Reading the interface between a minibinder and a response regulator

The target comes from a response regulator with a CheY-like receiver domain and a winged-helix DNA-binding domain.

Target sequence: MATILIIDDSPTDVRVFTTLLERAGHQVVAVSSAEEGIERVRTDMPNLVIMDVIMPGMNGFQATRTLTRDPKTQNVPIVMITTKSMETDRVWGLRQGARAFITKPVNEKELLACINELLPSEK

Starting minibinder sequence: MTESEKQIIIIIIQIIMDLEKAIVNAKKIMETDDEEEREEYIDDILDDFYVIKILSKRLIEAIKKEKKQ

Predicted complex (target, then binder):
Amino acid sequence: MATILIIDDSPTDVRVFTTLLERAGHQVVAVSSAEEGIERVRTDMPNLVIMDVIMPGMNGFQATRTLTRDPKTQNVPIVMITTKSMETDRVWGLRQGARAFITKPVNEKELLACINELLPSEK
Amino acid sequence: MTESEKQIIIIIIQIIMDLEKAIVNAKKIMETDDEEEREEYIDDILDDFYVIKILSKRLIEAIKKEKKQ
Repeated sequence: MATILIIDDSPTDVRVFTTLLERAGHQVVAVSSAEEGIERVRTDMPNLVIMDVIMPGMNGFQATRTLTRDPKTQNVPIVMITTKSMETDRVWGLRQGARAFITKPVNEKELLACINELLPSEK
Repeated sequence: MTESEKQIIIIIIQIIMDLEKAIVNAKKIMETDDEEEREEYIDDILDDFYVIKILSKRLIEAIKKEKKQ
């Protein structure tokens, strides 16, 4: 079990992710802006962040870079999620410090496998 | 106005807002003497244009959908 923060301004996407992750036994917290998300990471230190790319104001690339450059939060794994991405978008997201980059719509098996790989394992 | 036409307008507005963000960062580049700050503003501009690229693909698809009906 882990605490997962979702940073995504789409209520539909938040509902989908929350349902999948809670069914897998994770605790989920969701926020609708990058700015709120950054403050919540600093306060709560979640085990993993799911980061939407396209948001008004600060976007997911900018938020990811902010979190990974801050020594307090740099070790929290970030999974970026976006639609209609190119390989260069994936490369750019990984360069900002994301540990994974997933294209919407999200396959449940792909998301859970990605999260399990990034969360600490017993072995 | 159709739902597709509304989506087209919303995406255009989002692109304009990201371009305005890029302009603000470009002005900050001209105002700073610190190389590390300048590099950060350049990275922010790149982030904005990566988002604009994704939005541009969405816009083209929305226009194509509107032209079908």

Every structure and verdict here comes from prediction, and no affinity has been measured.

The site centres on the target's hydrophobic I54, F61 and W92. Target N59, Q62, R65 and R69 lie to one side, and the stretch from T83 to D89 to the other. The binder lays its second helix across this surface, and its first helix contributes K21. Changes always refer to the binder, which has an I54 of its own. Each mutant is built on and compared with the baseline, the best design so far.

Q: What is your call on V51H+L55Y: keep, cut, or indifferent?

A: Cut; predicted binding worsens sharply. Binder V51 and L55 both rest against target I54, and V51 also meets target N59 and F61. The mutant cannot be placed reliably on the target. Bigger, more polar rings probably fit this patch poorly, though either change could be responsible.

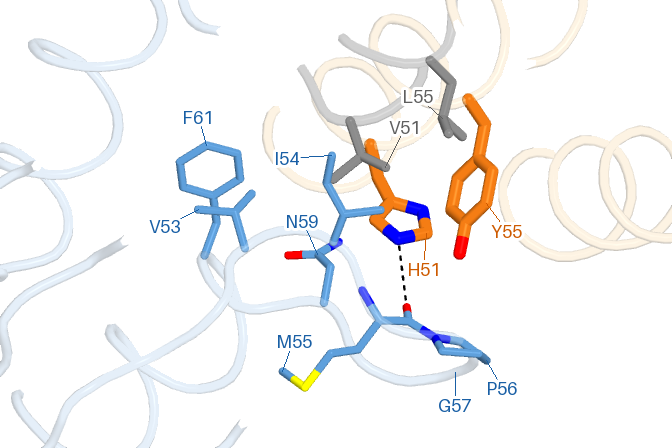
V51H+L55Y near target I54, N59 and F61, with old side chains in gray, new ones in orange and target residues in blue. Dashes in these pictures mark polar contacts in a single prediction; a bond that most other predictions lack is treated as absent in the text.

Q: Does D43P+L46Y weaken or strengthen binding?

A: It weakens predicted binding. In the baseline, binder D43 forms a salt bridge with target R69, and binder L46 leans on target W92. No dependable arrangement emerges for the mutant. Proline may disturb the helix, but its effect cannot be separated from the tyrosine's.

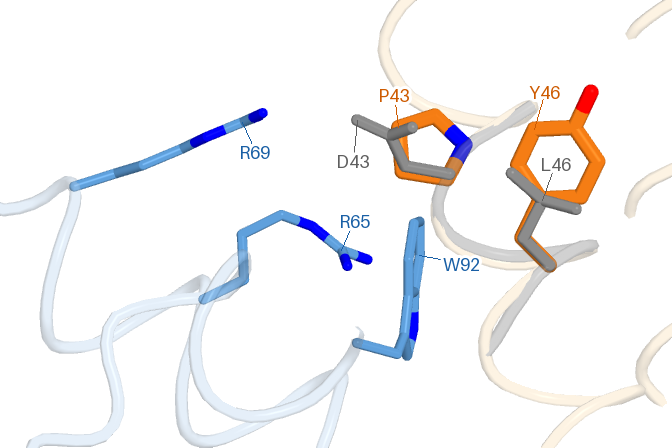
D43P+L46Y beside target R65, R69 and W92.

Q: Does the D47S mutant still hold onto the target as well as before?

A: Yes, and it is predicted to hold better. Serine keeps the aspartate's contacts with target F61 and Q62 and its hydrogen bond to W92. It gives up packing against W92 and a salt bridge to target R65, while binder D43 loses its bridge to target R69. These losses do not explain the gain. D47S enters the baseline.

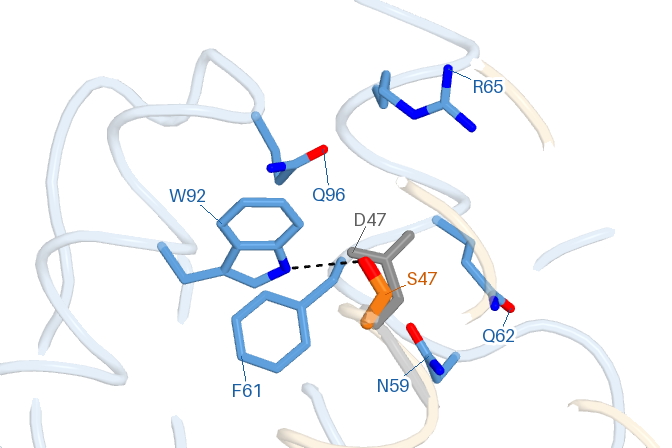
D47S among target F61, Q62, R65 and W92.

Q: True or false: compared with the baseline, D43L+K68A changes binding very little.

A: False; predicted binding improves. Binder position 43 touches target R65 and W92 before and after, and binder E40 gains a salt bridge to R65. Position 68 has no lasting target contact in either form. Leucine plausibly suits the tryptophan ring and the arginine's hydrocarbon stem better than aspartate does, though it is not tested alone. Both changes carry forward.

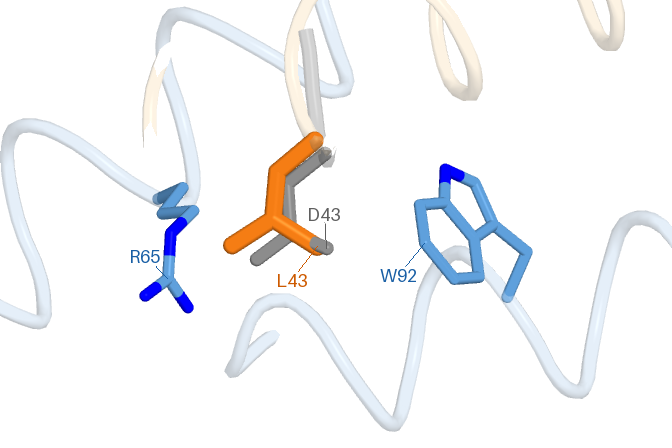
D43L against target R65 and W92.

Q: What verdict would you give L43R+I54N?

A: Strongly unfavourable; predicted binding drops steeply, and the binder's placement becomes uncertain. Arginine would bring positive charge beside target R65, where binder L43 sits. Asparagine replaces the binder isoleucine that lies against target I54 and D89. Charge repulsion and lost hydrophobic contact could each contribute.

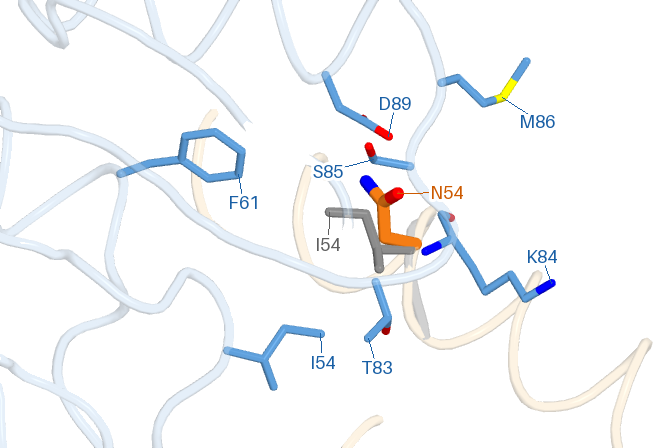
I54N, with the mutant laid onto the baseline's pose, near target I54, F61 and D89.

Q: Keep, cut, or indifferent: where does E61D belong?

A: Indifferent; predicted binding is about flat. The shorter acid keeps the salt bridge to target K84 but stops packing against it, while binder K57 picks up contact with that lysine. Side-chain length seems to matter little here. The baseline retains E61.

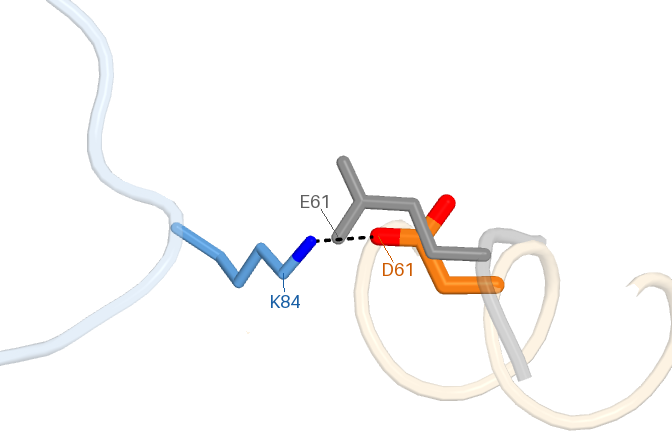
E61D next to target K84.

Q: Is binding stronger or weaker with E40D+S47N+V51F?

A: Much weaker, by prediction. In the baseline, binder E40 pairs with target R65 and R69, binder S47 hydrogen-bonds to target W92, and binder V51 nestles against target I54, N59 and F61. The mutant yields no trustworthy complex. This is another failure involving a ring at position 51, which suggests crowding, although the accompanying changes may share the blame.

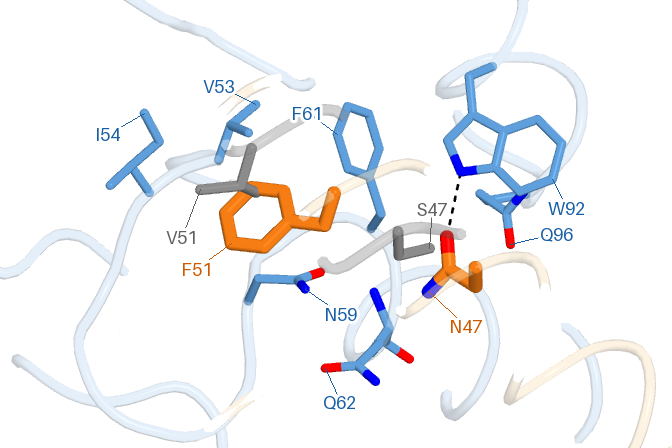
S47N+V51F near target I54, N59, F61, Q62 and W92.

Q: Does I54R+K57R hold onto the target as well as the baseline does?

A: No, it is predicted to hold less well. Binder R54 makes hydrogen bonds to target T82 and the backbone of T83, but loses the isoleucine's contact with target I54. Binder R57 settles against target M86, which the lysine only grazes. The new polar bonds may be poor compensation for the hydrophobic contact lost.

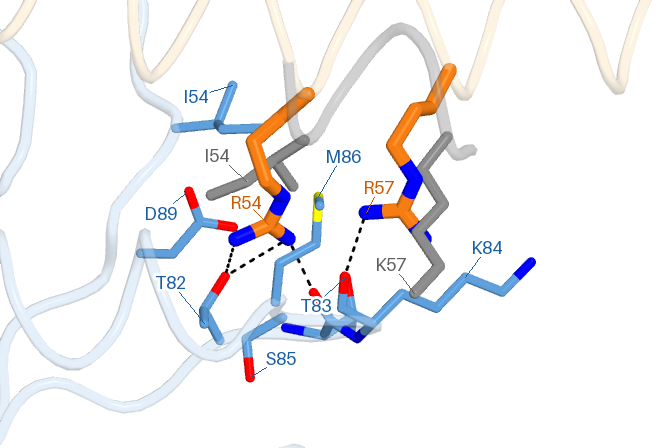
I54R+K57R beside target I54, T82, T83 and M86.

Q: True or false: K21R+L43Q+L46F makes little difference to binding.

A: False; computed binding deteriorates. Binder R21 preserves the hydrogen bonds to target Q62 and the G57 backbone, and adds contact with target M58. Binder F46 still meets target W92, but binder Q43 loses that ring and retains only target R65. That loss is a plausible cause, though this mutant does not isolate it.

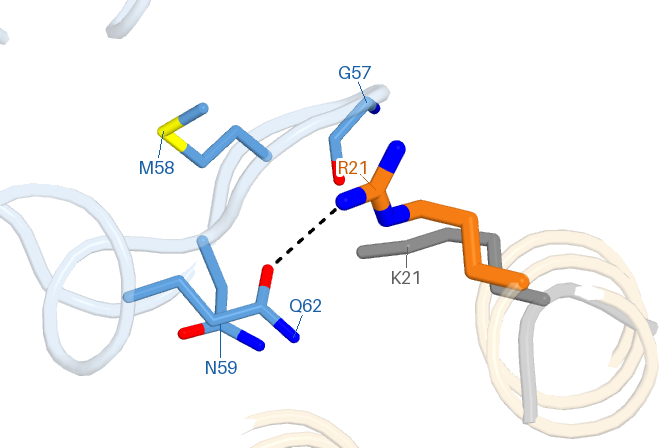
K21R near target G57, M58, N59 and Q62.

Q: What is your verdict on R58Y?

A: Neutral; predicted binding stays roughly level. The arginine's hydrogen bond to target T83 gives way to tyrosine contact with target K84. The exchange may be even, or neither contact may count for much. R58 stays in the baseline.

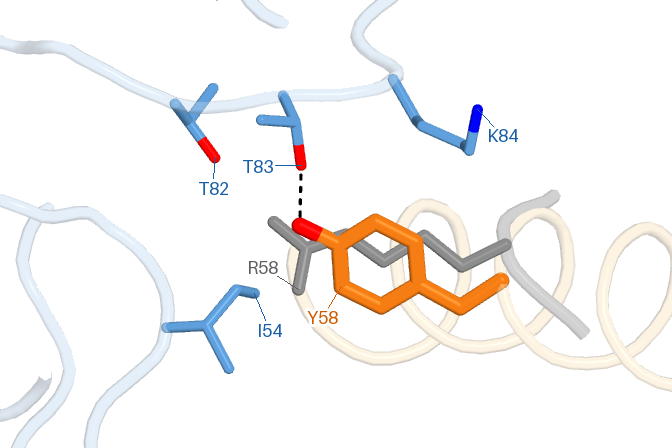
R58Y alongside target T83 and K84.

Q: How would you call L46M+D48K: keep, cut, or indifferent?

A: Cut; modelled binding worsens. Methionine maintains the leucine's contact with target W92. Binder D48, however, hydrogen-bonds to target N59 and Q62, which the lysine scarcely reaches. Binder K21 also loses its hold on target G57 and Q62. A new positive charge near K21 may unsettle this polar network.

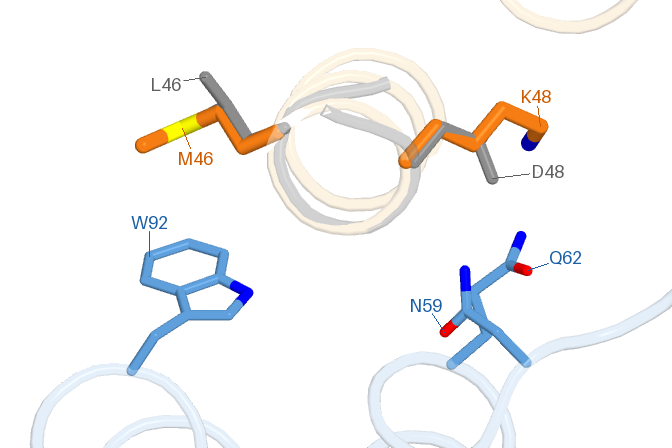
L46M+D48K with target N59, Q62 and W92.

Q: Does S47Q+E61D strengthen binding or weaken it?

A: It greatly weakens predicted binding, leaving no convincing bound arrangement. E61D alone is neutral on this same baseline, so suspicion falls on S47Q. The serine sits among target F61, Q62 and W92, where glutamine is probably too long.

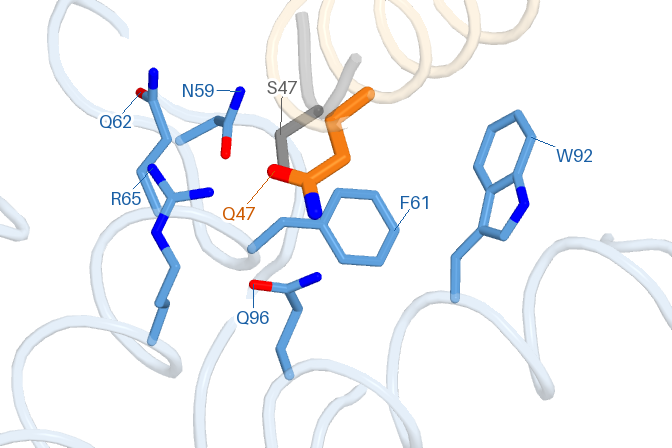
S47Q among target F61, Q62 and W92.

Q: With L43M+R58H, does the binder hold on as well as before?

A: Yes, about as well, according to the prediction. Methionine covers target R65 and W92 as leucine does, consistent with a preference for a flexible hydrophobic chain. Histidine keeps the hydrogen bond to target T83 and adds contact with K84, while binder V51 loses touch with target I54. Neither change is carried forward.

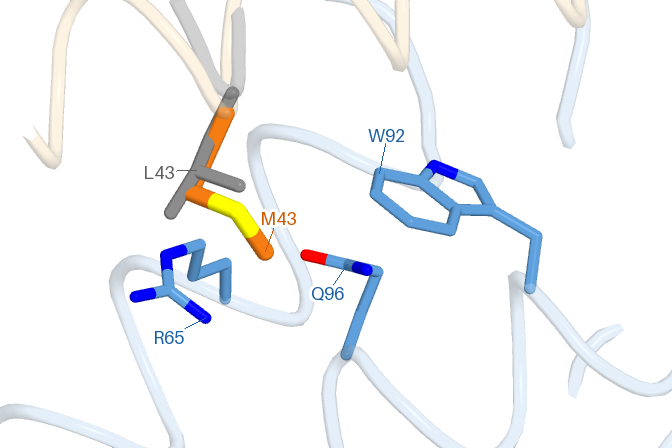
L43M beside target R65, W92 and Q96.

Q: True or false: Y50H+K57L leaves binding nearly unchanged.

A: False; binding is predicted to improve. Histidine keeps the tyrosine's contacts with target F61, T88 and W92, and turns simple contact with D89 into a hydrogen bond. Leucine rests on target K84 and S85, which the lysine only brushes. Binder I54 also gains target S85, while binder E61 stops packing against K84. The new bond, the closer fit or both may help, and both changes join the baseline.

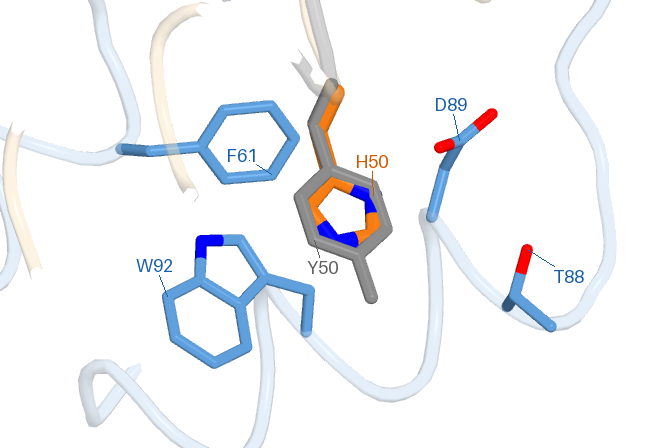
Y50H among target F61, T88, D89 and W92.

Q: What verdict does L46I+S47D+D48Y deserve?

A: Favourable; predicted binding goes up. Binder I46 stays on target W92. Binder D47 keeps the serine's contacts and restores the salt bridge to target R65. Binder Y48 gives up target N59 but lies against Q62 while still hydrogen-bonding to it. Nearby, binder D44 gains a bridge to R65 and bonds to Q62 through its side chain instead of its backbone, while binder E40 loses packing against target R69.

All three changes enter the baseline. Since serine beats aspartate at position 47 in the starting design, either the preference depends on the neighbours or the other changes outweigh a cost.

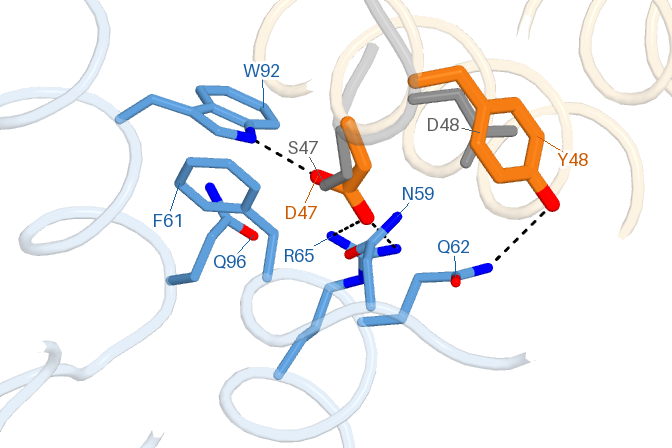
S47D+D48Y near target N59, Q62, R65 and W92.

Q: Your call on L43W+I54A: keep, cut, or indifferent?

A: Cut; predicted binding is far worse. Binder W43 retains target R65 and W92 and adds Q96. Binder I54 spans target I54, F61, S85 and D89, whereas alanine reaches only target I54. The resulting gap is the likeliest explanation, although the bulky tryptophan may also carry a cost.

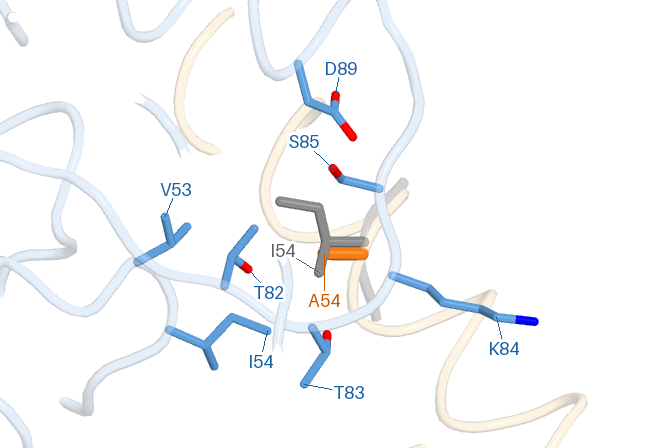
I54A near target I54, S85 and D89.

The best design overall is the baseline reached with L46I+S47D+D48Y. Its modelled interface is confident, and it is predicted to bind far better than the start. With position 47 back at aspartate, its net changes are D43L+L46I+D48Y+Y50H+K57L+K68A.

Final sequence: MTESEKQIIIIIIQIIMDLEKAIVNAKKIMETDDEEEREEYILDIIDYFHVIKILSLRLIEAIKKEKAQ

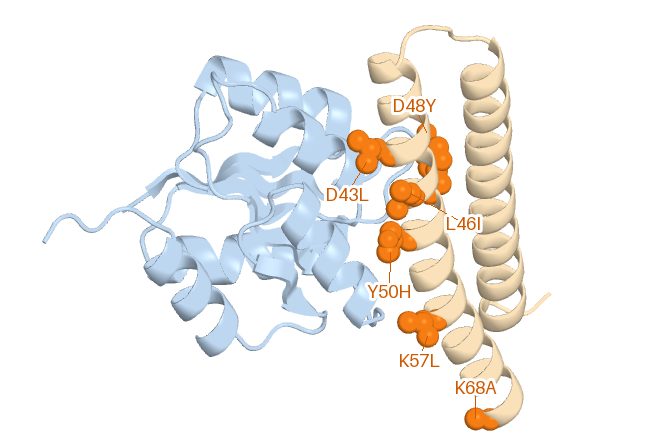
The final complex, with the target in pale blue, the binder in pale orange and side chains that differ from the start as orange spheres.

For this target, the predictions favour a helix that presents medium-sized hydrophobic side chains. Binder V51, I54 and L55 cover the patch around target I54 and F61, binder L43 and I46 cover target W92, and binder L57 meets target K84 and S85. Most of these preferences are inferred from combined changes.

Among the polar contacts, the predictions favour a short hydrogen-bonding residue, serine or aspartate, at binder position 47, histidine at 50 facing target D89, and tyrosine or aspartate at 48 facing target Q62. In the best model, binder E40, D44 and D47 pair with the target's R65 or R69, and binder K53 pairs with target D89. Binder positions 58 and 61 tolerate some variation.

The predictions argue against mutants with rings at binder position 51, a polar or tiny side chain at 54, glutamine at 47, lysine at 48, or proline or arginine at 43. They also suggest that extra hydrogen bonds at the edge of the site are a poor trade for hydrophobic contact at its centre.